# A nanobody against a Desulfovibrionaceae transcription activator effector binding protein

## The starting design and how it sits

The starting design is a 125-residue nanobody (VHH) that sets all three CDRs against a transcription activator effector binding protein from Desulfovibrionaceae. The structures are predicted, and every change in binding is a computational model's assessment of them, not a measurement.

Target sequence: MDVKIWTLDPAKLAYVEHVGPYSEVSKAWEKLCAWAGPNGLFNEKTKFYGVYYDDPGEVAPEALRSEACITIENEIAGTPEVKFKDFEGGKYAVATHLGPYEELVGSWTKFYGEWLPQSGMEHADSPCFEQYLNDPRSTKPEHLVTLLLMPVK

Starting binder sequence: EVQLLESGGGEVQPGGSLRLSCAASGFSLAVYSMSWYRQAPGKQREWVSTIDMFFIKNYAESVKGRFTISRDNAKNTLYLQMSSLRAEDTAVYYCAKVEGPPFEMYRGDELELYWGQGTLVTVKP

The predicted pose of the binder on its target:
Amino acid sequence: MDVKIWTLDPAKLAYVEHVGPYSEVSKAWEKLCAWAGPNGLFNEKTKFYGVYYDDPGEVAPEALRSEACITIENEIAGTPEVKFKDFEGGKYAVATHLGPYEELVGSWTKFYGEWLPQSGMEHADSPCFEQYLNDPRSTKPEHLVTLLLMPVK
Amino acid sequence: EVQLLESGGGEVQPGGSLRLSCAASGFSLAVYSMSWYRQAPGKQREWVSTIDMFFIKNYAESVKGRFTISRDNAKNTLYLQMSSLRAEDTAVYYCAKVEGPPFEMYRGDELELYWGQGTLVTVKP
């Protein structure tokens, strides 16, 4: 597993919460994109993040918490479902996942269970998240590129 | 209603340039992957280029370095800048919207496309 250490810059985020099976997070993406697109918020600098708060092995599928997030330059009028927060940035270990999203759990298991114990670093007290680098609607699953971002100290 | 209206086709000399436009209405182009396809006389329709929501651009090998896809989300319009045109580029060019909600998985041969009406490009011999 090739892992790089990055210092991520702070960013403003727009997000939609999802409670339920992680396989259904696309519902949150639909809501976020339906708002963001017409408001002119997508450009080449826009980053797309998935934040996953709960361990599926410990939390029932219907109670799993996740967020669909995009970076924005300035807050604008939202909706009841679109919320805003600040990402503080900081030091992250970054791994690249090439392939289907169904295999992400395997890459996270290696990242957290194999790489981190050998790295000399510790997981910092912030959520891990994923950055999606290409569009699953027009990309074969084996060509999907996802960054795994682990806060470290 | 969803509509895709192509324009900018015409006759051009070999080595010339054309810019195709596709005006979208009834939906926000910004949140979809958008493609150009073409159909030469007597041939099957073939993929030319795609630009996705992330602004990632992909091209068929036959047009790489000569064609540039782009989008103007404020005008709800897709473009294809064609240069160094050749006789084999003669075709009807179609704008296409890749159907499906954001983050739906790729379906391969089951990929659903909504088609425009097409615009004819003729490269003179």
């Amino acid at each position: 597993m090739d892992v790089k250490i990055w210092t991520l810059d702070p960013a403003k985020l727009a997000y939609v919460e999802h409670v339920g099976p992680y396989s259904e997070v696309s519902k949150a993406w639909e809501k976020l994109c339906a708002w963001a697109g017409p408001n002119g918020l997508f450009n080449e600098k826009t980053k797309f993040y998935g934040v996953y708060y709960d361990d599926p092995g410990e939390v029932a599928p219907e109670a799993l918490r996740s967020e669909a997030c995009i970076t924005i330059e300035n807050e604008i009028a939202g909706t009841p479902e679109v919320k805003f927060k600040d990402f503080e940035g900081g030091k992250y270990a970054v791994a690249t996942h090439l392939g289907p999203y169904e295999e992400l759990v395997g890459s996270w298991t290696k990242f957290y269970g194999e790489w981190l114990p050998q790295s000399g670093m510790e997981h910092a007290d912030s959520p891990c998240f994923e950055q999606y680098l290409n569009d699953p609607r027009s990309t074969k699953p084996e060509h999907l590129v996802t960054l795994l971002l682990m806060p470290v100290k | 209603e969803v509509q895709l209206l192509e324009s900018g086709g015409g006759e051009v000399q070999p080595g010339g340039s054309l810019r195709l436009s596709c005006a979208a209405s009834g939906f926000s182009l910004a949140v979809y992957s958008m493609s150009w396809y073409r159909q030469a006389p007597g041939k099957q329709r073939e993929w030319v280029s795609t630009i996705d929501m992330f602004f990632i651009k992909n091209y068929a090998e036959s047009v790489k370095g000569r064609f540039t896809i782009s989008r103007d989300n404020a005008k709800n319009t897709l473009y294809l800048q064609m240069s160094s045109l050749r006789a084999e580029d003669t075709a009807v060019y179609y704008c296409a919207k890749v159907e499906g909600p954001p983050f739906e998985m790729y379906r391969g041969d089951e990929l659903e496309l909504y088609w425009g009406q097409g615009t004819l490009v003729t490269v003179k011999p």

Numbering runs sequentially along each chain and follows no antibody scheme.

In CDR1, S28 rests on target P38, while V31 lies against target C33 and F42 and hydrogen bonds through its backbone to target R137. Binder S33 hydrogen bonds to target D135 and S138. In CDR2, M53 meets target C33, F42 and F48, F54 covers target F48 and the stretch from Y132 to D135, and F55 lies over target N43 and E44. CDR3 places P101 and P102 on the target helix around E30, F103 among target W29, F48, Y132 and P136, and Y106 along the target loop from P136 to P141.

Each variant is made from, and compared with, the best design up to that point, called the reference. Swaps always name binder residues.

## The aromatic pocket and the neighbouring helix

F103G is predicted to leave the binder's hold on the target far looser than in the starting design. The phenylalanine ring sits in a pocket lined by target W29, F48, Y132 and P136, and glycine has no side chain to put there. The variant cannot be placed reliably on the target, so its contacts are unknown, but an emptied pocket is the likely cause. The starting design remains the reference.

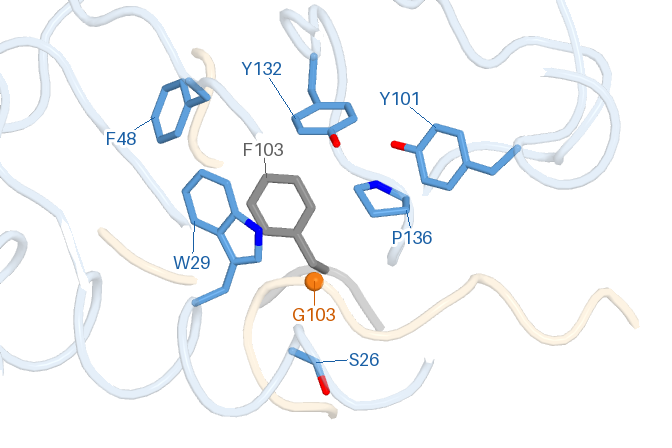
F103G is shown with the old residue in gray, the new one in orange and target residues, including W29, F48, Y132 and P136, in blue. Only one of the repeated predictions is pictured each time, with dashes for its possible hydrogen bonds; the discussion ignores those that don't recur across predictions.

The S28T swap enhances predicted affinity for the target. Serine at this CDR1 position touches target P38, whereas threonine reaches both G37 and P38. It keeps the hydroxyl and adds a methyl group, which plausibly covers the patch of helix that the target's glycine leaves exposed. S28T is carried forward in the new reference.

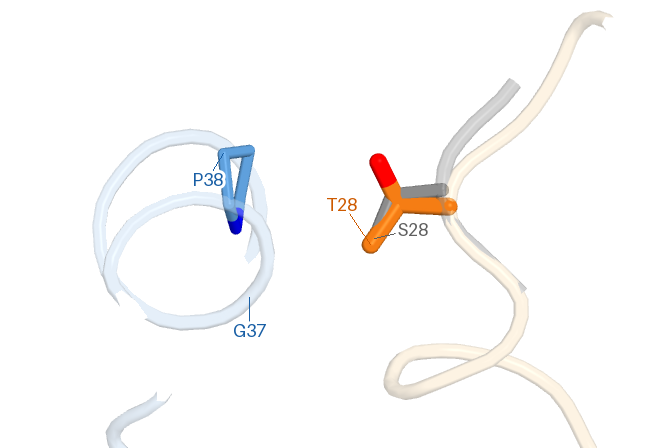
S28T is shown beside target G37 and P38.

## CDR1 beside target F42 and R137

A30G, also in CDR1, weakens modelled binding and is not kept. The alanine only grazes target G37 and F42, and glycine retains just the light contact with F42. Next door, binder V31 loses its packing against F42. Glycine allows more backbone freedom, so the alanine may matter mostly for holding its neighbour in place.

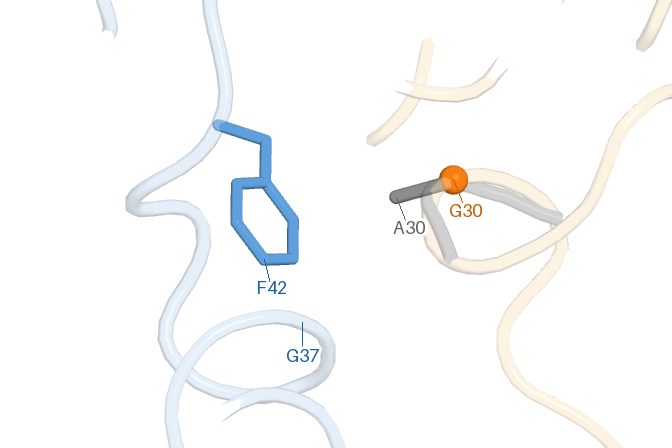
A30G is shown with target G37 and F42.

As a result of Y32R, a great deal of predicted affinity is lost, and the reference stands. The tyrosine makes only marginal contact with target R137, but arginine brings a second positive charge close to it. CDR3 suffers too: binder G100 loses its backbone hydrogen bond to R137, binder P101 comes off target E30, and binder F103 comes off target F48. Charge repulsion that unsettles the adjacent loop is a reasonable reading.

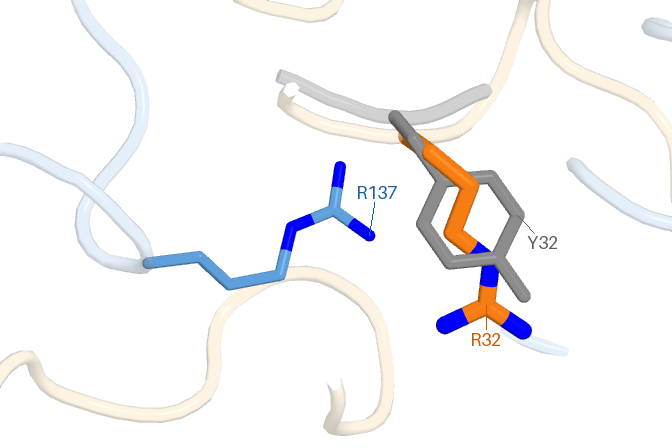
Y32R is shown next to target R137.

## Along the target from Y132 to S138

Where F54W is made, the binder's computed affinity slips, so phenylalanine stays. In CDR2, F54 lies against target F48, Y132, L133, N134 and D135. Tryptophan keeps most of this, but trades packing against Y132 for a hydrogen bond to that residue's backbone. The larger double ring probably fits the surface less well, and the new bond does not appear to compensate.

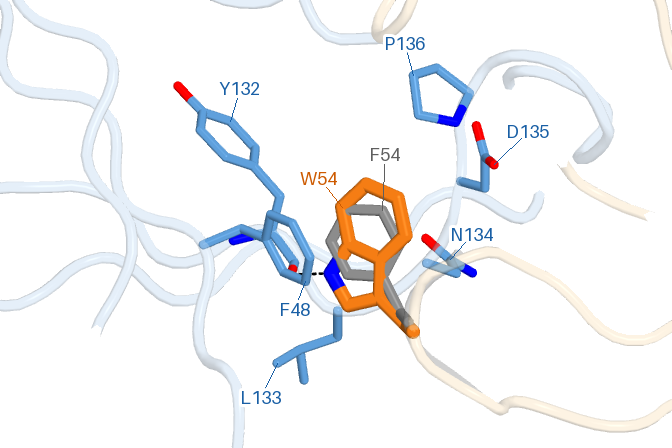
F54W is shown with target F48 and the stretch from Y132 to P136.

For E104S, predicted binding is about steady. This CDR3 residue hydrogen bonds to target R137 from backbone to backbone, which serine does just as glutamate does. Binder P102 loses a contact with target W29 at no evident cost. The acidic side chain seems to contribute little, and the reference is unchanged.

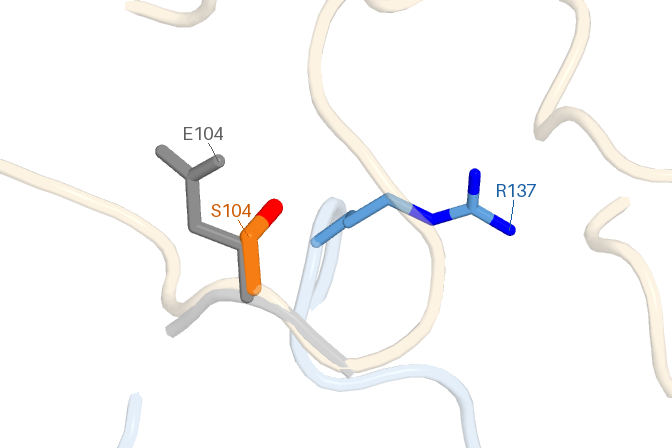
E104S is shown beside target R137.

G100Q leaves the modelled hold on the target looser than that of the reference, and is dropped. Glutamine preserves the backbone hydrogen bond from this CDR3 position to target R137 and adds packing against it. However, binder S33 loses its hydrogen bonds to target D135 and S138, and binder D52 exchanges its bond to the D135 backbone for one to S138. Making room for a side chain apparently disturbs a polar network worth more than the added contact.

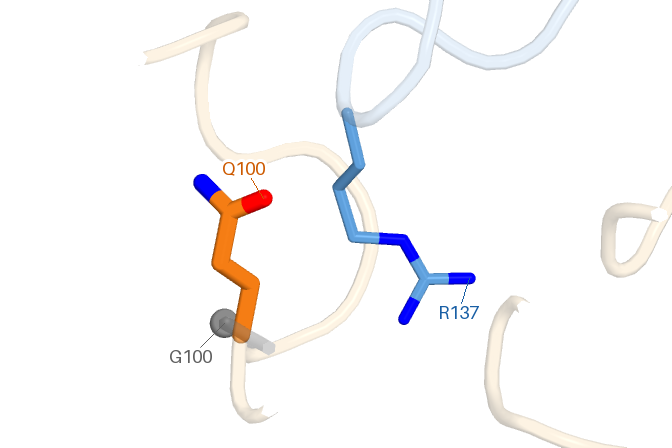
G100Q is shown with target R137.

The Y32A swap reduces expected affinity and is not kept. Like the tyrosine, alanine only brushes target R137, and the losses lie elsewhere: binder T28 comes off target P38, and binder S33 and D52 lose their hydrogen bonds to target D135. Both replacements of Y32 disrupt other residues' contacts, which suggests that the ring braces the binding loops. Alanine brings no repelling charge, which may be why it costs less than arginine.

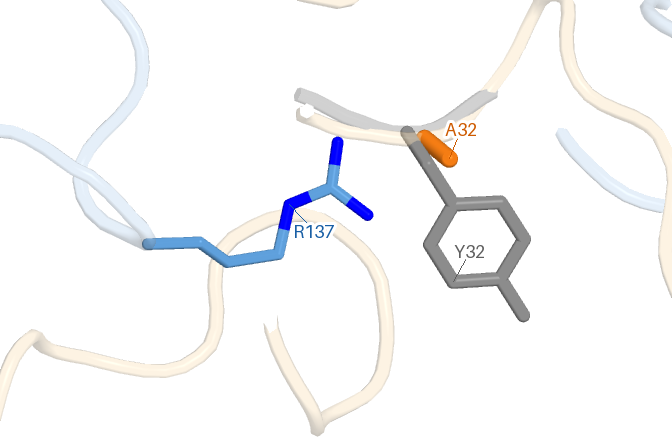
Y32A is shown next to target R137.

## The aromatic pocket and the CDR2 edges

F103G, now in the binder carrying T28, greatly weakens predicted binding. The ring's packing against target W29, F48, Y132 and P136 gives way to glancing contacts with target S26, P136 and R137. Binder P102 gains contact with R137 while binder V98 loses it. Nothing in this rearrangement seems to replace the buried ring, and the reference keeps F103.

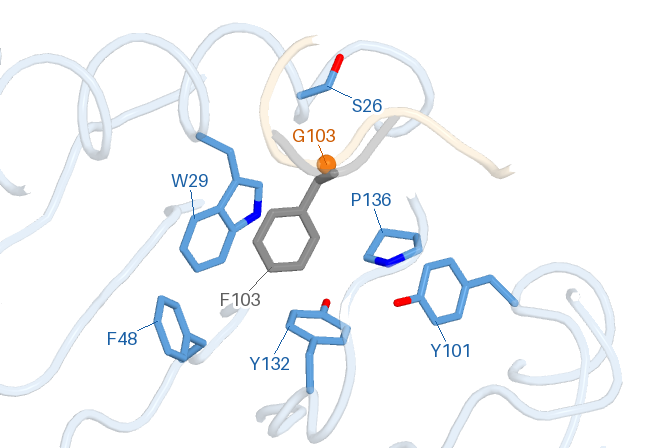
F103G is shown among target S26, W29, F48, Y101, Y132 and P136.

With T50I, computed affinity is neither appreciably gained nor lost. Threonine and isoleucine both sit at the fringe of the interface, just within reach of target S138. Binder V98 loses contact with target R137, and binder P102 with target W29, without a clear penalty. This CDR2 position seems to accept either a polar or a nonpolar branched side chain, and the reference retains threonine.

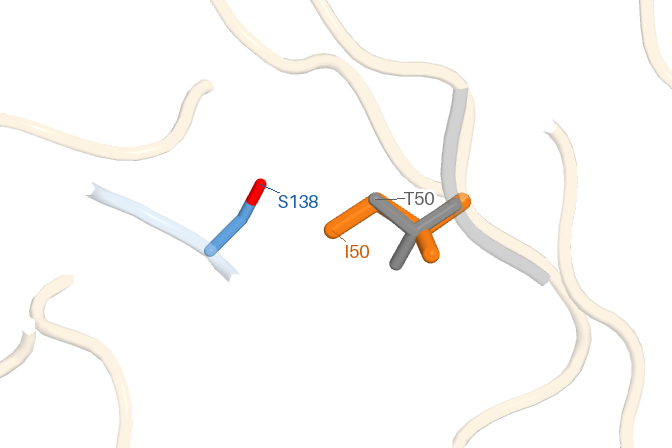
T50I is shown with target S138.

Where F55V is made, predicted affinity slips, and the swap is set aside. In the reference, this CDR2 phenylalanine spans target F42, N43 and E44. Valine still meets N43 and E44 but falls short of F42. Hydrophobic character alone appears insufficient here, as the side chain probably needs the length to reach the target's phenylalanine.

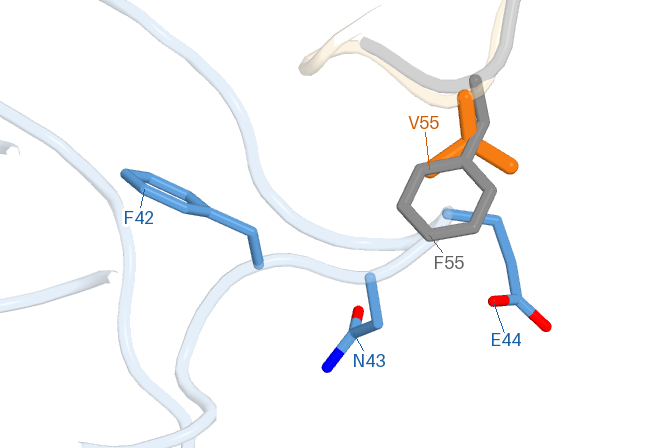
F55V is shown against target F42, N43 and E44.

## CDR3 near target R137 and S138

For L111P, modelled binding to the target is higher. Leucine lightly touches target R137 and S138, and proline only R137. Elsewhere in CDR3, M105 gains packing against target P136, while E104 loses its backbone hydrogen bond to R137. The direct contacts do not explain the gain, though proline restricts the backbone and may favor a loop shape that suits the target. P111 joins T28 in the new reference.

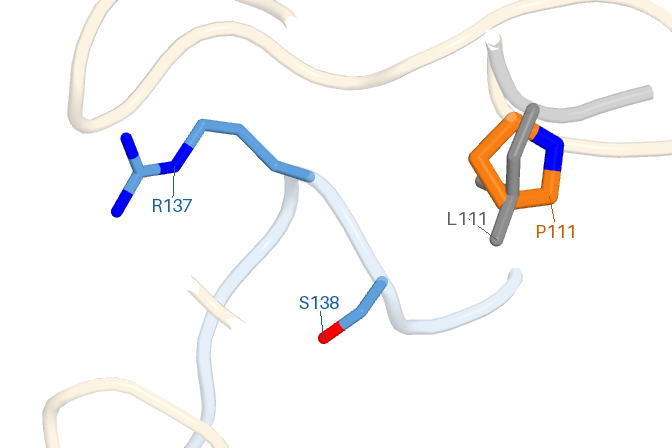
L111P is shown beside target R137 and S138.

## The surface around target F48 and Y132

F54H leaves the predicted hold on the target about as it is in the reference. Histidine keeps the packing against target F48 and Y132 through D135, and adds a hydrogen bond to the Y132 backbone. In CDR3, P102 gains a backbone hydrogen bond to target S26, while F103 comes off target P136 and Y106 off target S138. Tryptophan also bonds to Y132 yet fares worse, so a compact ring seems to matter more than that bond. The reference keeps F54.

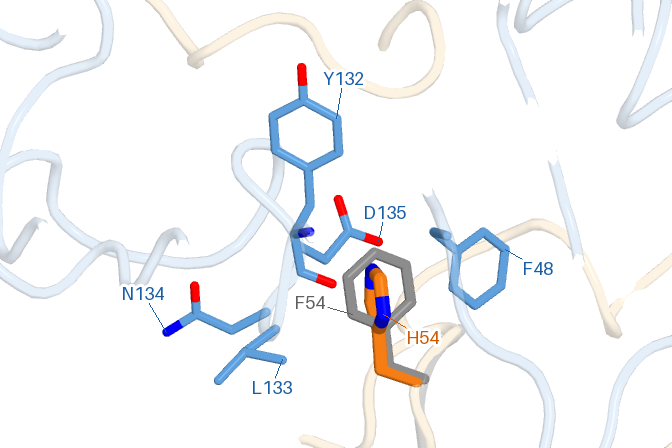
F54H is shown with target F48, Y132, L133, N134 and D135.

The F103H swap is roughly neutral for computed affinity and is not carried forward. Histidine stays against target W29 and Y132, gives up target F48 and P136, and picks up target Y101. Binder Y106 also loses contact with target S138. A flat aromatic ring, even a smaller and more polar one, appears able to satisfy this pocket.

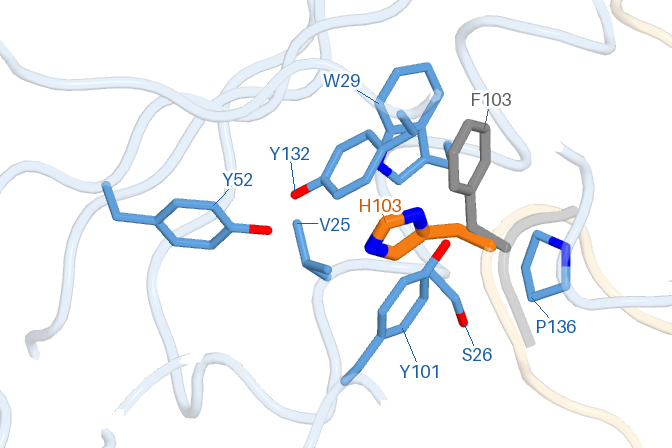
F103H is shown with nearby target residues, including W29, Y101, Y132 and P136.

F103G, in the binder carrying both T28 and P111, again weakens modelled binding severely. In place of the ring's close fit against target W29, F48, Y132 and P136, glycine merely skims target Y101, P136 and R137. Binder P102 gains contact with R137, but the proline-containing loop seems just as dependent on a filled pocket. The reference stands.

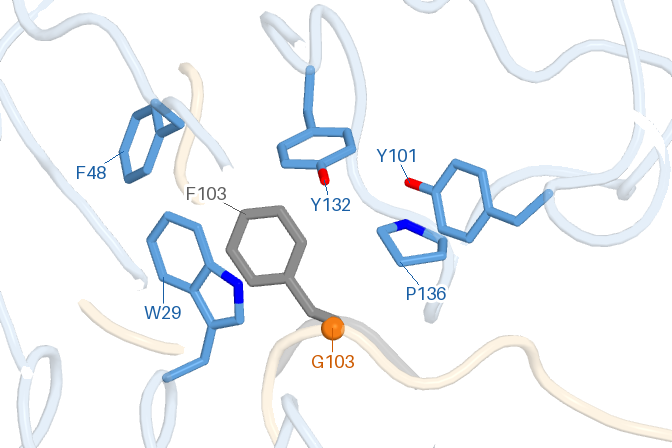
F103G is shown with target W29, F48, Y101, Y132 and P136.

As a result of M53E, much of the predicted affinity is lost, so methionine stays. Its flexible, nonpolar side chain extends from CDR2 to target C33, F42 and F48. The glutamate variant has no dependable bound structure from which to read contacts. The likely problem is the cost of stripping water from a carboxylate and pressing it against a hydrophobic patch.

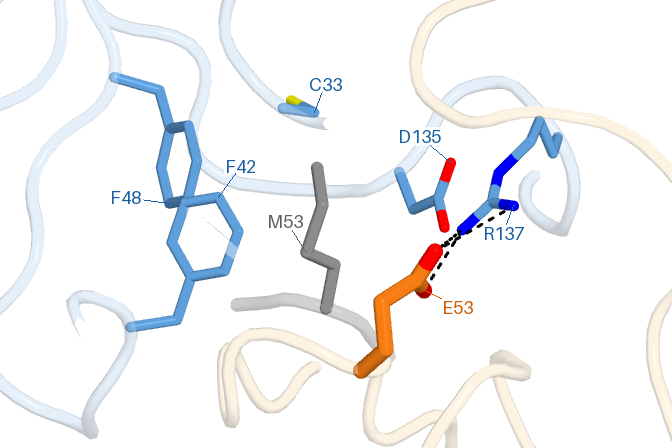
M53E is shown among target C33, F42, F48, D135 and R137.

Where I56V is made, the binder's expected affinity climbs. Isoleucine at this CDR2 position grazes target L133, and valine, shorter by one carbon, grazes both L133 and N134. The smaller side chain may let the loop settle more comfortably, although such faint contacts do not establish a cause. V56 is carried forward with T28 and P111.

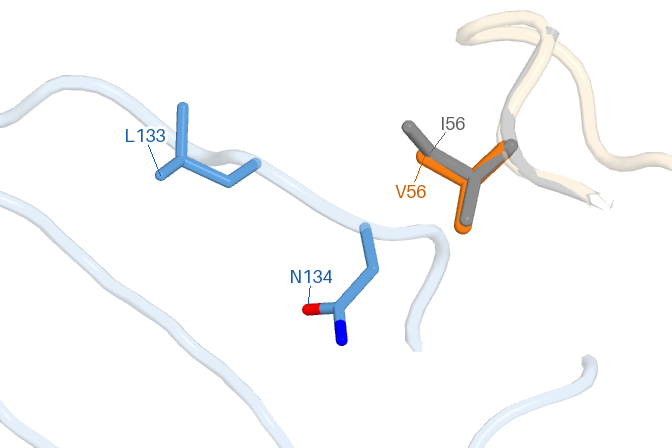
I56V is shown beside target L133 and N134.

For F103V, predicted binding is far lower, and the swap is not kept. Valine still touches target W29 and Y132 but loses F48 and P136. The surrounding interface shifts: binder V31, M105 and Y106 gain contacts with target F42, V25 and S23 respectively, while binder M53, V98 and M105 lose theirs with target F42, S138 and P136. Since histidine is tolerated here and valine and glycine are not, the pocket seems to need the shape and reach of a ring more than hydrophobicity as such.

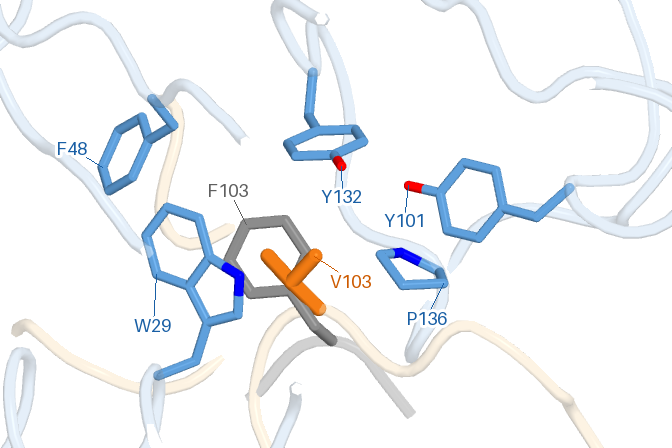
F103V is shown with target W29, F48, Y101, Y132 and P136.

## The resulting complex

The best design of the series is S28T/I56V/L111P. Its modelled interface is a confident one, and it is predicted to bind far better than the starting design.

Final binder sequence: EVQLLESGGGEVQPGGSLRLSCAASGFTLAVYSMSWYRQAPGKQREWVSTIDMFFVKNYAESVKGRFTISRDNAKNTLYLQMSSLRAEDTAVYYCAKVEGPPFEMYRGDEPELYWGQGTLVTVKP

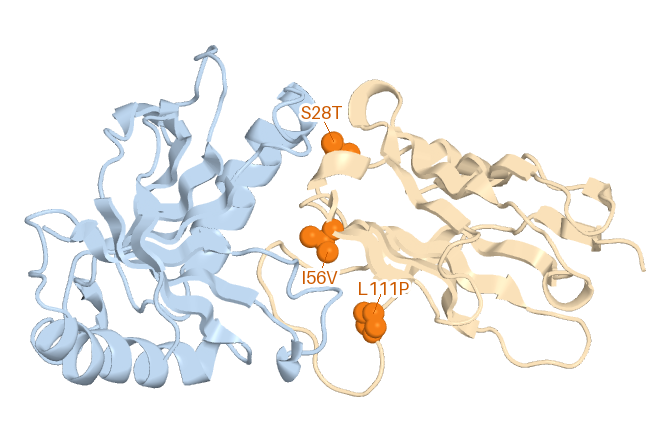
The whole final complex is shown with the target in pale blue, the binder in pale orange and the side chains of S28T/I56V/L111P as orange spheres.

## What this target wants from a binder

The predictions favor an aromatic and hydrophobic core. Binder position 103 needs a ring against target W29 and Y132, and position 54 a compact ring along target Y132 to D135, with phenylalanine or histidine serving at either one. Nonpolar methionine suits position 53 against target C33, F42 and F48, and phenylalanine at 55 has the reach to meet F42.

Around the target loop from D135 to S138, the predictions favor preserving the hydrogen bonds of binder S33 and D52, along with the Y32 and G100 that appear to support them. Alanine is preferred to glycine at binder position 30, while positions 50 and 104 tolerate the swaps tried. The predicted gains come from the margins of the interface: threonine at 28, valine at 56 and proline at 111.

The changes most to avoid are removing the ring at 103, putting a negative charge at 53 and bringing a positive charge to 32, beside target R137. Smaller predicted penalties follow from enlarging 54 or 100 and from trimming 30, 32 or 55.